# Edits to a minibinder against a Mycolicibacterium hemerythrin domain protein

The binder covered a mostly helical surface of a hemerythrin domain-containing protein from Mycolicibacterium, where nonpolar side chains lay among charged ones. Both the structures and the binding outcomes described here came from computation, not from measurement.

Target sequence: MPLLRDYIAEHERAVDHGREAVRALDRGELDAARQLVAAMFEELRSHWQGEENGLFAVMHDDDLYAEHIDPLVAEHRELAAFLEVVDLSDPDDQKRLRAEIEELYMHIAKEEDGLFPAALTALDGADWDAAMAGWQAAHPGREMIR

Starting design, an 85-residue minibinder: SDDELEEQKDQMERLIEALLRKVPDDDEARKLLELFREQFDNVDDPDDLEEIKKELARFILEYFFGPDDDDGDGTTSILKFFLKQ

A model of the two together, with the target as the first chain:
Amino acid sequence: MPLLRDYIAEHERAVDHGREAVRALDRGELDAARQLVAAMFEELRSHWQGEENGLFAVMHDDDLYAEHIDPLVAEHRELAAFLEVVDLSDPDDQKRLRAEIEELYMHIAKEEDGLFPAALTALDGADWDAAMAGWQAAHPGREMIR
Amino acid sequence: SDDELEEQKDQMERLIEALLRKVPDDDEARKLLELFREQFDNVDDPDDLEEIKKELARFILEYFFGPDDDDGDGTTSILKFFLKQ
Repeated sequence: MPLLRDYIAEHERAVDHGREAVRALDRGELDAARQLVAAMFEELRSHWQGEENGLFAVMHDDDLYAEHIDPLVAEHRELAAFLEVVDLSDPDDQKRLRAEIEELYMHIAKEEDGLFPAALTALDGADWDAAMAGWQAAHPGREMIR
Repeated sequence: SDDELEEQKDQMERLIEALLRKVPDDDEARKLLELFREQFDNVDDPDDLEEIKKELARFILEYFFGPDDDDGDGTTSILKFFLKQ
């Protein structure tokens, strides 16, 4: 399952950066936290593009999956909008960042415990080929995990 | 073909094992997953197999789609467990 291994690795890297950003905030290290948030956001941008143009696009043709995918994409947009403008010198933005990272854990769980397992039952080889092509377009030059 | 059918049955068995790891011992969902396992074991028509797979996908999305108390604590996801088998 090459494509799903890549999505999971992307999730793990994003979550690791997010956890470390919160730890840096706890220590009062704002410049470190800013760098970690920027790294998290850079990973998430390509990851979301790989999902939305890959697996999500393939599954969206069926209304059952579309009704679960559309809220996930809305969550992508909400987190992206916040991360574009986050100012960690503002205590309200620090508080919101912590809440958004908790929401990211829940978002990932919907994918890894719900949507991705459902894809294993629903998709055939041609569907996987199309999803992998969408992922590759979002990650030019990157090799899939085997 | 018969080989493709058996490969899909084996894959669905592995998935059911992964799903069961997230279901509490006293949850009625365990009985439903065992019924799916029996349906896969008994199916011999590819079109019927695809219908059972769609029913399982619907169950997964209804039962597992969403956080529970274990989501943020480092518990291995269904997908991570499936991929390690």

The binder's third helix lay across target L64, Y65, H68 and the stretch from G114 to T121. Its first helix met target D113, L120 and T121, while its fourth reached from E112 to the target's N-terminal region. Each variant was made from, and compared with, the best design so far.

## 1. A57K, F64Y, L83T

The predicted effect of A57K, F64Y and L83T was strongly negative. Binder A57 had sat against target Y65 and A118, binder F64 had grazed target D113 and G114, and binder L83 had rested on target M1 and R5. The variant could not be placed with confidence, so no new contacts were available to explain the result.

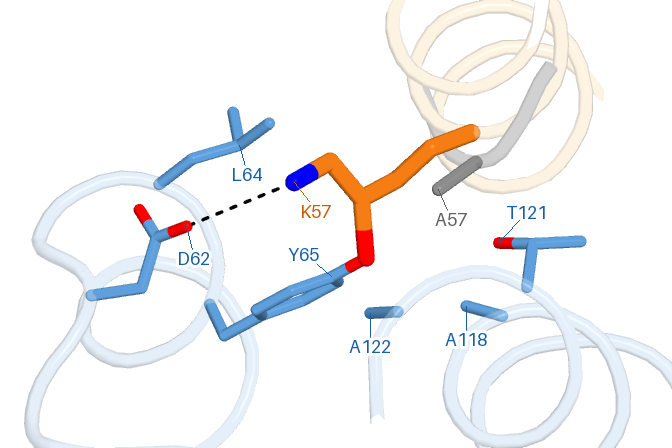
A57K near target Y65, A118 and T121, with the old side chain in gray, the new one in orange and target residues in blue. These views use one predicted model apiece and draw its polar contacts as dashes; the discussion ignores those that don't recur across predictions.

## 2. K54R, L83I

K54R with L83I was predicted to strengthen binding greatly. In the third helix, R54 kept the lysine's salt bridge to target D62 and also lay against target L64. In the fourth, I83 still touched target R5 but lost M1 and the backbone hydrogen bond to R5. Binder F64 settled onto target D113. Arginine's broader reach may have helped, though neither edit was tested alone. Both were carried forward.

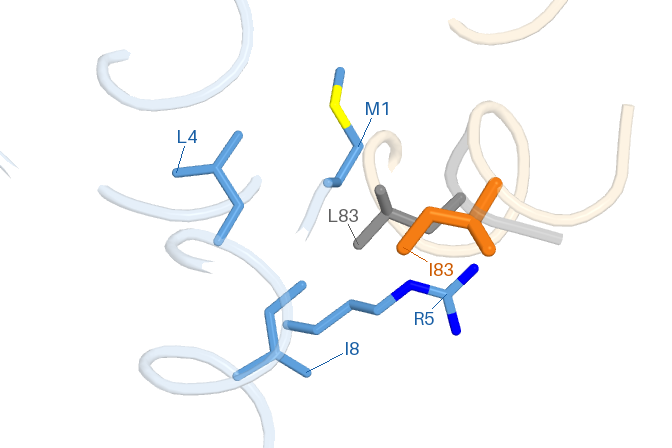
L83I beside target M1, L4, R5 and I8.

## 3. K53M, L61P, F65M

K53M, L61P and F65M, all in the third helix, were expected to hurt. M53 and M65 kept their predecessors' partners. Binder L61 had nestled among target L64, Y65, H68, L115 and A118, whereas proline reached only Y65 and H68. Lost nonpolar contact and proline's tendency to disrupt helices were plausible causes.

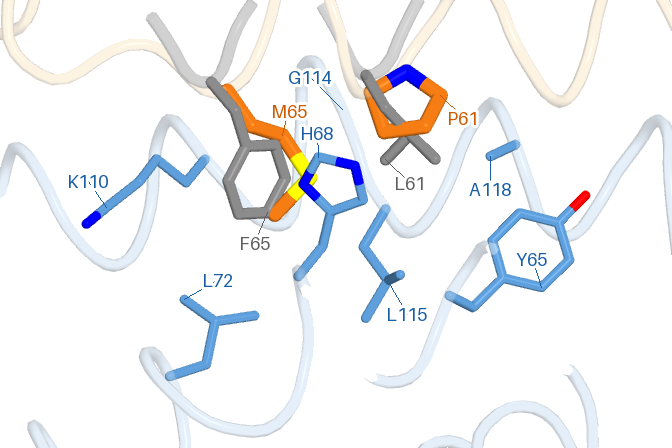
F65M and L61P among target Y65, H68, L72 and L115.

## 4. L15K, K53I, L61M

For L15K, K53I and L61M, the predicted effect was very negative. In the first helix, L15 had covered target P117 and L120, but lysine moved to T121. I53 stayed on target T121, while M61 lost target L64 and L115. The salt bridge from binder K22 to target D113 also disappeared. Disturbing both leucine sites probably left the nonpolar surface less well covered.

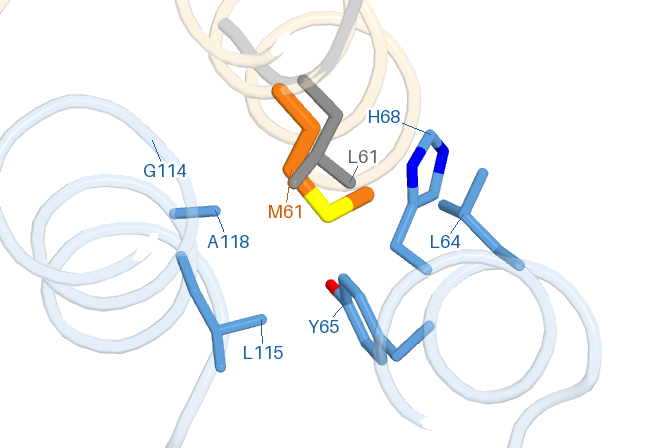
L61M near target L64, Y65, H68 and L115.

## 5. G66N, L79A, I83L

G66N, L79A and I83L were predicted to strengthen binding. Loop position 66 had no lasting target contact either way. A79 gave up the leucine's contacts with target L4, I8 and P117, kept F116, and formed a backbone-to-backbone hydrogen bond with E112. The restored L83 touched target M1, L4 and R5 and regained its backbone bond to R5.

Binder Q11 also bonded to the backbone of target L120, and binder P67 met target M106 and A109. The smaller alanine may have let the fourth helix seat more closely. All three edits were carried forward.

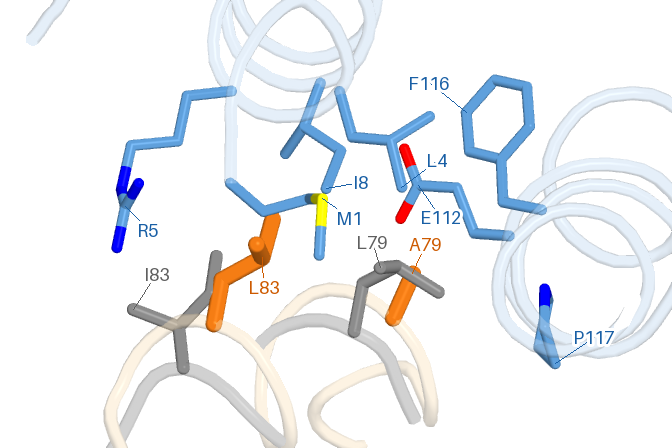
L79A and I83L near target L4, R5, E112 and F116.

## 6. Q11K, E17K, D68A

Q11K, E17K and D68A left predicted binding about the same. K11 preserved the hydrogen bond to the backbone of target L120 and also leaned on that residue, suggesting that either donor could serve. Binder position 17 stayed clear of the target, and A68 lost only a glancing contact with target M106. The edits were not kept.

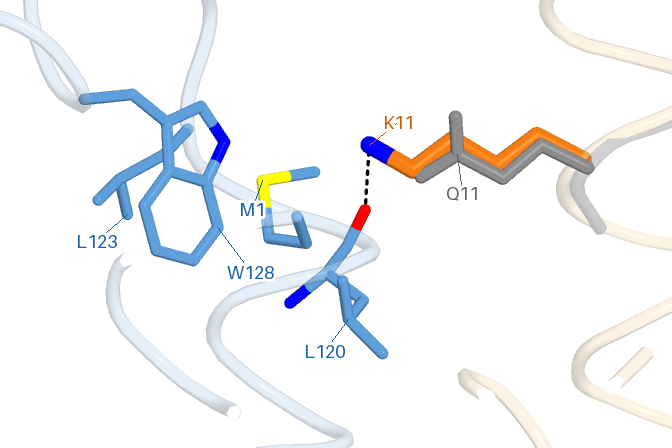
Q11K near target M1, L120, L123 and W128.

## 7. K22R, L61F, L83G

K22R, L61F and L83G were expected to hurt considerably. R22 maintained the salt bridge to target D113, but F61 lost target L64. G83 kept the backbone bond to target R5 with no side chain left to cover M1, L4 and R5. Binder K80 also lost its salt bridge to target E12. A looser fourth helix was one likely contributor.

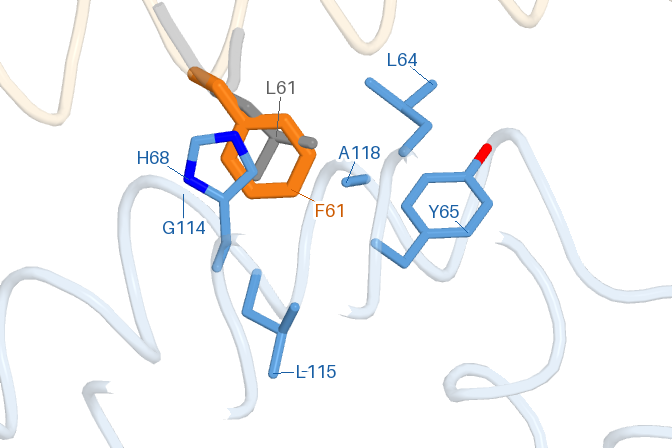
L61F among target L64, Y65, H68 and A118.

## 8. R54M, A57I, R58L

With R54M, A57I and R58L in the third helix, the predicted effect was neutral. M54 lost the salt bridge to target D62 and only brushed L64. I57 kept target Y65 and traded A118 for T121 and A122, while L58 lay on target L64 as arginine had. Gains may have offset losses, and the best design so far stood.

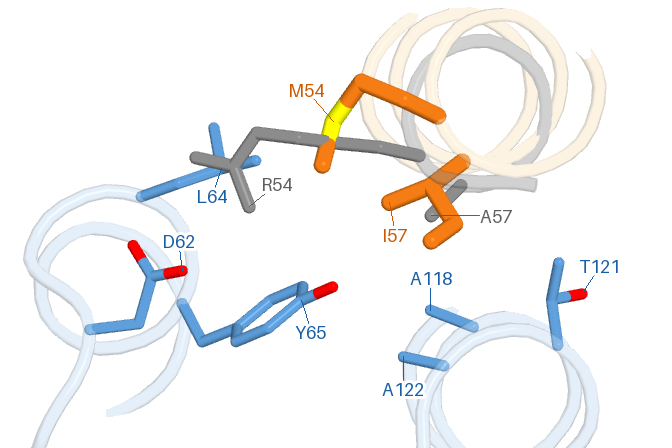
A57I and R54M near target D62, L64, Y65 and T121.

## 9. D68A, D69G

The loop edits D68A and D69G were expected neither to help nor to hurt. Both aspartates had only skimmed target M106, and their replacements made no lasting contact. These charges appeared to matter little, and the edits were dropped.

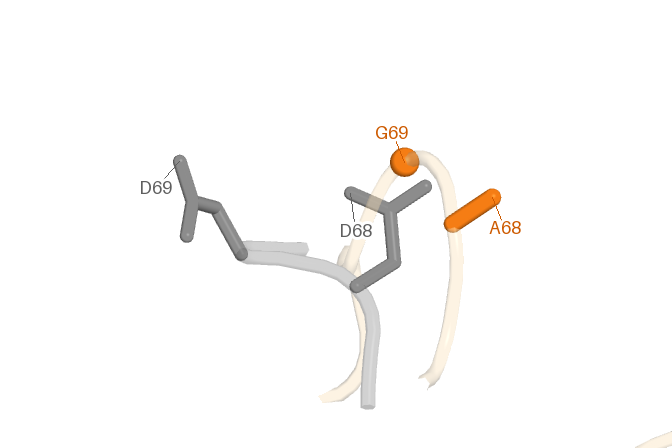
D69G and D68A, with the old binder laid onto the new pose and no target residue close enough to draw.

## 10. I60Y, K80H, L83Y

I60Y, K80H and L83Y were predicted to weaken binding sharply. Y60 kept target G114 and P117 and added hydrogen bonds to the backbone of P117 and A118. However, H80 lost the salt bridge to target E12, and Y83 held only target M1. Binder L15, L56 and A57 each lost a partner too, suggesting that the rings fitted poorly despite the new bonds.

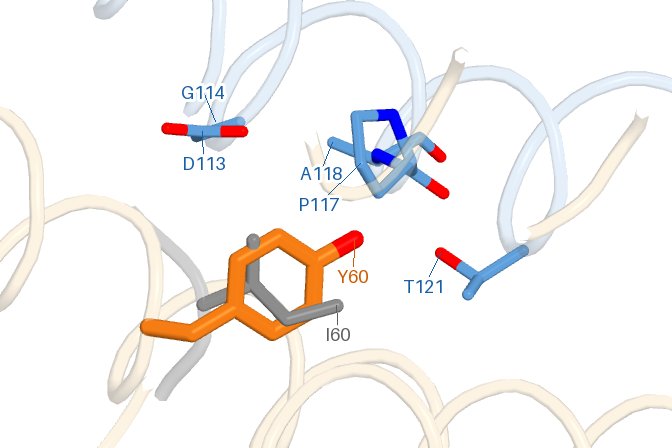
I60Y against target G114, P117 and A118.

## 11. L15M, D69V, S77H

Predicted binding hardly changed with L15M, D69V and S77H. M15 covered target P117 and L120 much as leucine had, and V69 stayed away from the target. In the loop, H77 exchanged serine's hydrogen bond to target E112 for one to D113, while touching A109 and E112. These looked like equivalent solutions and were not kept.

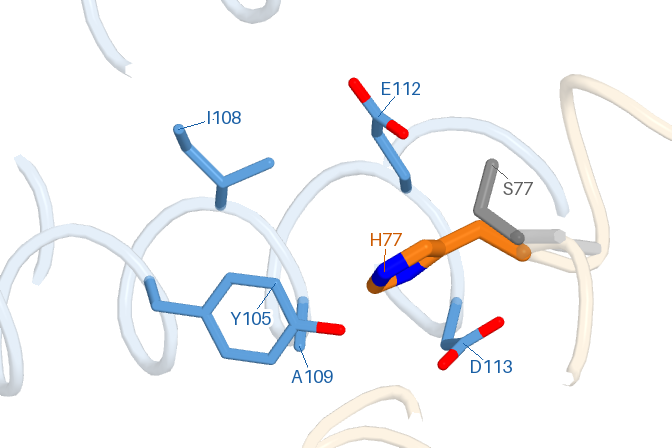
S77H beside target A109, E112 and D113.

## 12. L5F, D69G

L5F with D69G had a neutral predicted effect. Position 5 in the first helix was off the interface before and after, and G69 gave up only a faint touch on target M106. Binder P67 also lost M106, at no apparent cost. Neither edit was retained.

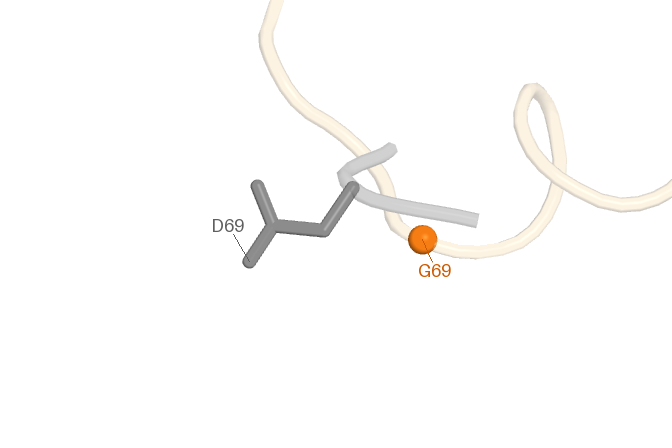
D69G, with the old binder laid onto the new pose and no target residue near enough to show.

## 13. A57S, L61Y, F65W

A large negative effect was predicted for A57S, L61Y and F65W. S57 replaced nonpolar contacts with hydrogen bonds to target Y65 and T121. Y61 bonded to target E67 and H68 but left Y65, L115 and A118. W65 shifted toward those vacated residues, abandoning target L72 and K110. The new polar bonds apparently could not compensate for the rearranged packing.

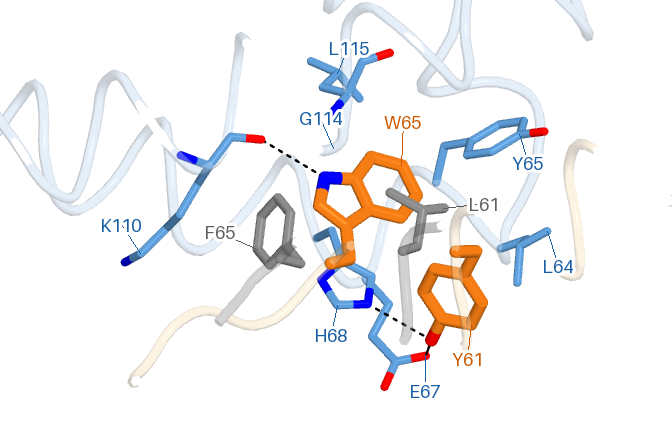
L61Y and F65W near target Y65, E67, H68 and L115.

## 14. G72K, L83V

G72K and L83V were expected to make little difference. Loop position 72 went from grazing target Y105 to grazing E102. V83 lost target L4 but kept M1, R5 and the backbone bond to R5, so a smaller aliphatic side chain seemed adequate. The best design so far was unchanged.

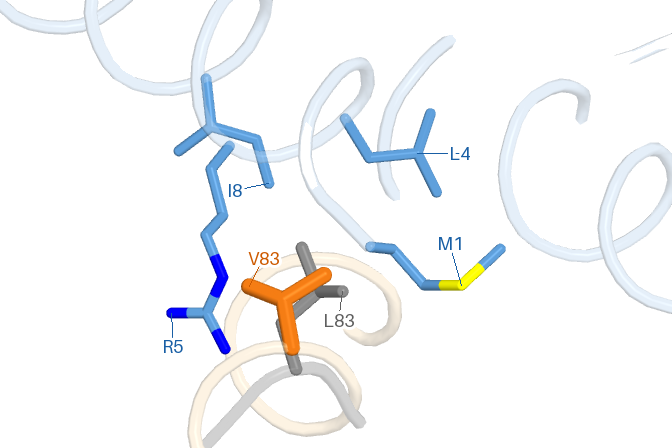
L83V beside target M1, L4, R5 and I8.

## 15. A57S, S77K

The pair A57S and S77K was predicted to weaken binding. S57 hydrogen-bonded to target Y65, T121 and the backbone of A118. K77 lost serine's bond to target E112 and found no stable partner despite the nearby acids. Binder Q11 and L15 both let go of target L120. Either the lost loop bond or the cost of burying a hydroxyl could have been responsible.

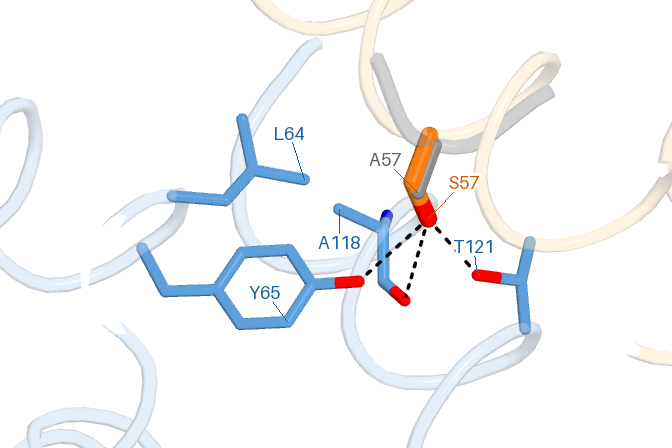
A57S near target Y65, A118 and T121.

## 16. I60R, F65L, A79L

I60R, F65L and A79L were expected to hurt badly. R60 added a hydrogen bond to the backbone of target D113, and L65 kept phenylalanine's partners, but L79 lost alanine's hold on target E112 and F116. The binder shifted, pulling its L15 off target P117 and L120 and bringing its E62 near the like-charged target E67. Leucine at 79 had made contacts in earlier designs, so it alone was an unlikely explanation.

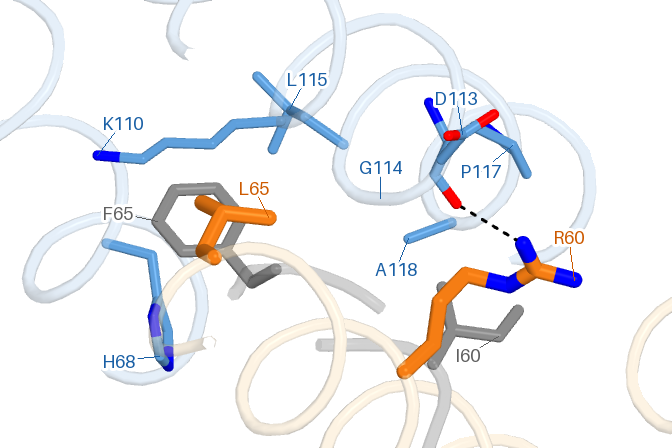
F65L and I60R near target H68, D113, G114 and P117.

## 17. I60H, I78H

I60H and I78H were predicted to weaken binding substantially. H60 still touched target G114 and P117. In the fourth helix, H78 lost isoleucine's backbone bond to target D113 and swapped P117 for A109. The binder moved, and its L15 also left P117. Polar rings seemed poor substitutes for aliphatic side chains around this proline.

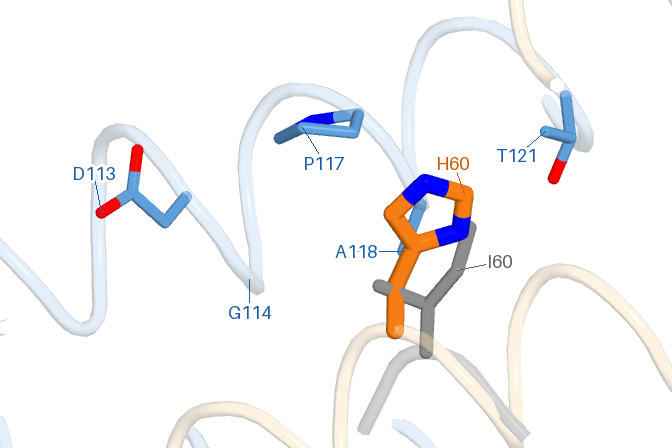
I60H near target D113, G114, P117 and A118.

## What the target wants from a binder

The best design overall was variant 5, carrying K54R, G66N and L79A, with position 83 back to leucine. It had a confidently modelled interface and was predicted to bind far more strongly than the start.

Final sequence: SDDELEEQKDQMERLIEALLRKVPDDDEARKLLELFREQFDNVDDPDDLEEIKRELARFILEYFFNPDDDDGDGTTSIAKFFLKQ

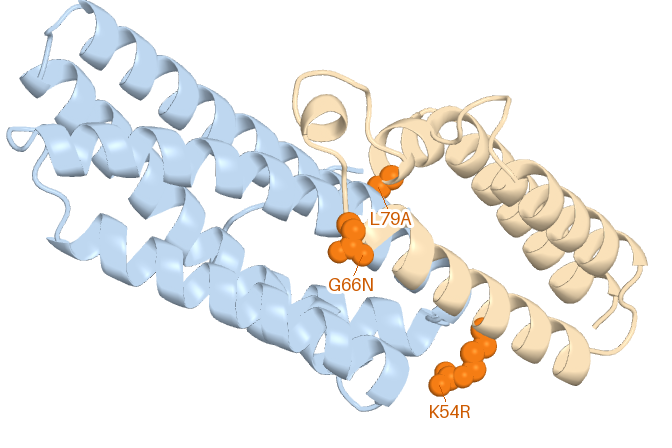
The whole final complex, with the target in pale blue, the binder in pale orange and side chains that differ from the start as orange spheres.

Because edits came in groups, preferences at single positions remained inferences. The predictions favored a nonpolar third-helix face: binder I60 over target G114 and P117, binder L61 among target L64, Y65, H68, L115 and A118, and binder F65 against target H68, L72 and K110. Binder position 57 suited alanine or isoleucine, and position 15 leucine or methionine.

Toward the binder's C-terminus, they favored I78 and a small A79, with backbone bonds to target D113 and E112, and leucine, isoleucine or valine at 83 against target R5. Binder K22, R54 and K80 complemented target D113, D62 and E12, although the R54 bridge appeared replaceable. Binder positions 11 and 77 suited side chains able to hydrogen-bond to the target, while 5, 17, 68, 69 and 72 were tolerant.

The predictions argued against replacing binder I60, L61 or F65, against histidine at 78 or 80, against lysine at 15, 57 or 77, against serine at 57, and against glycine, threonine or tyrosine at 83. Above all, they favored preserving close nonpolar packing over adding hydrogen bonds at its expense.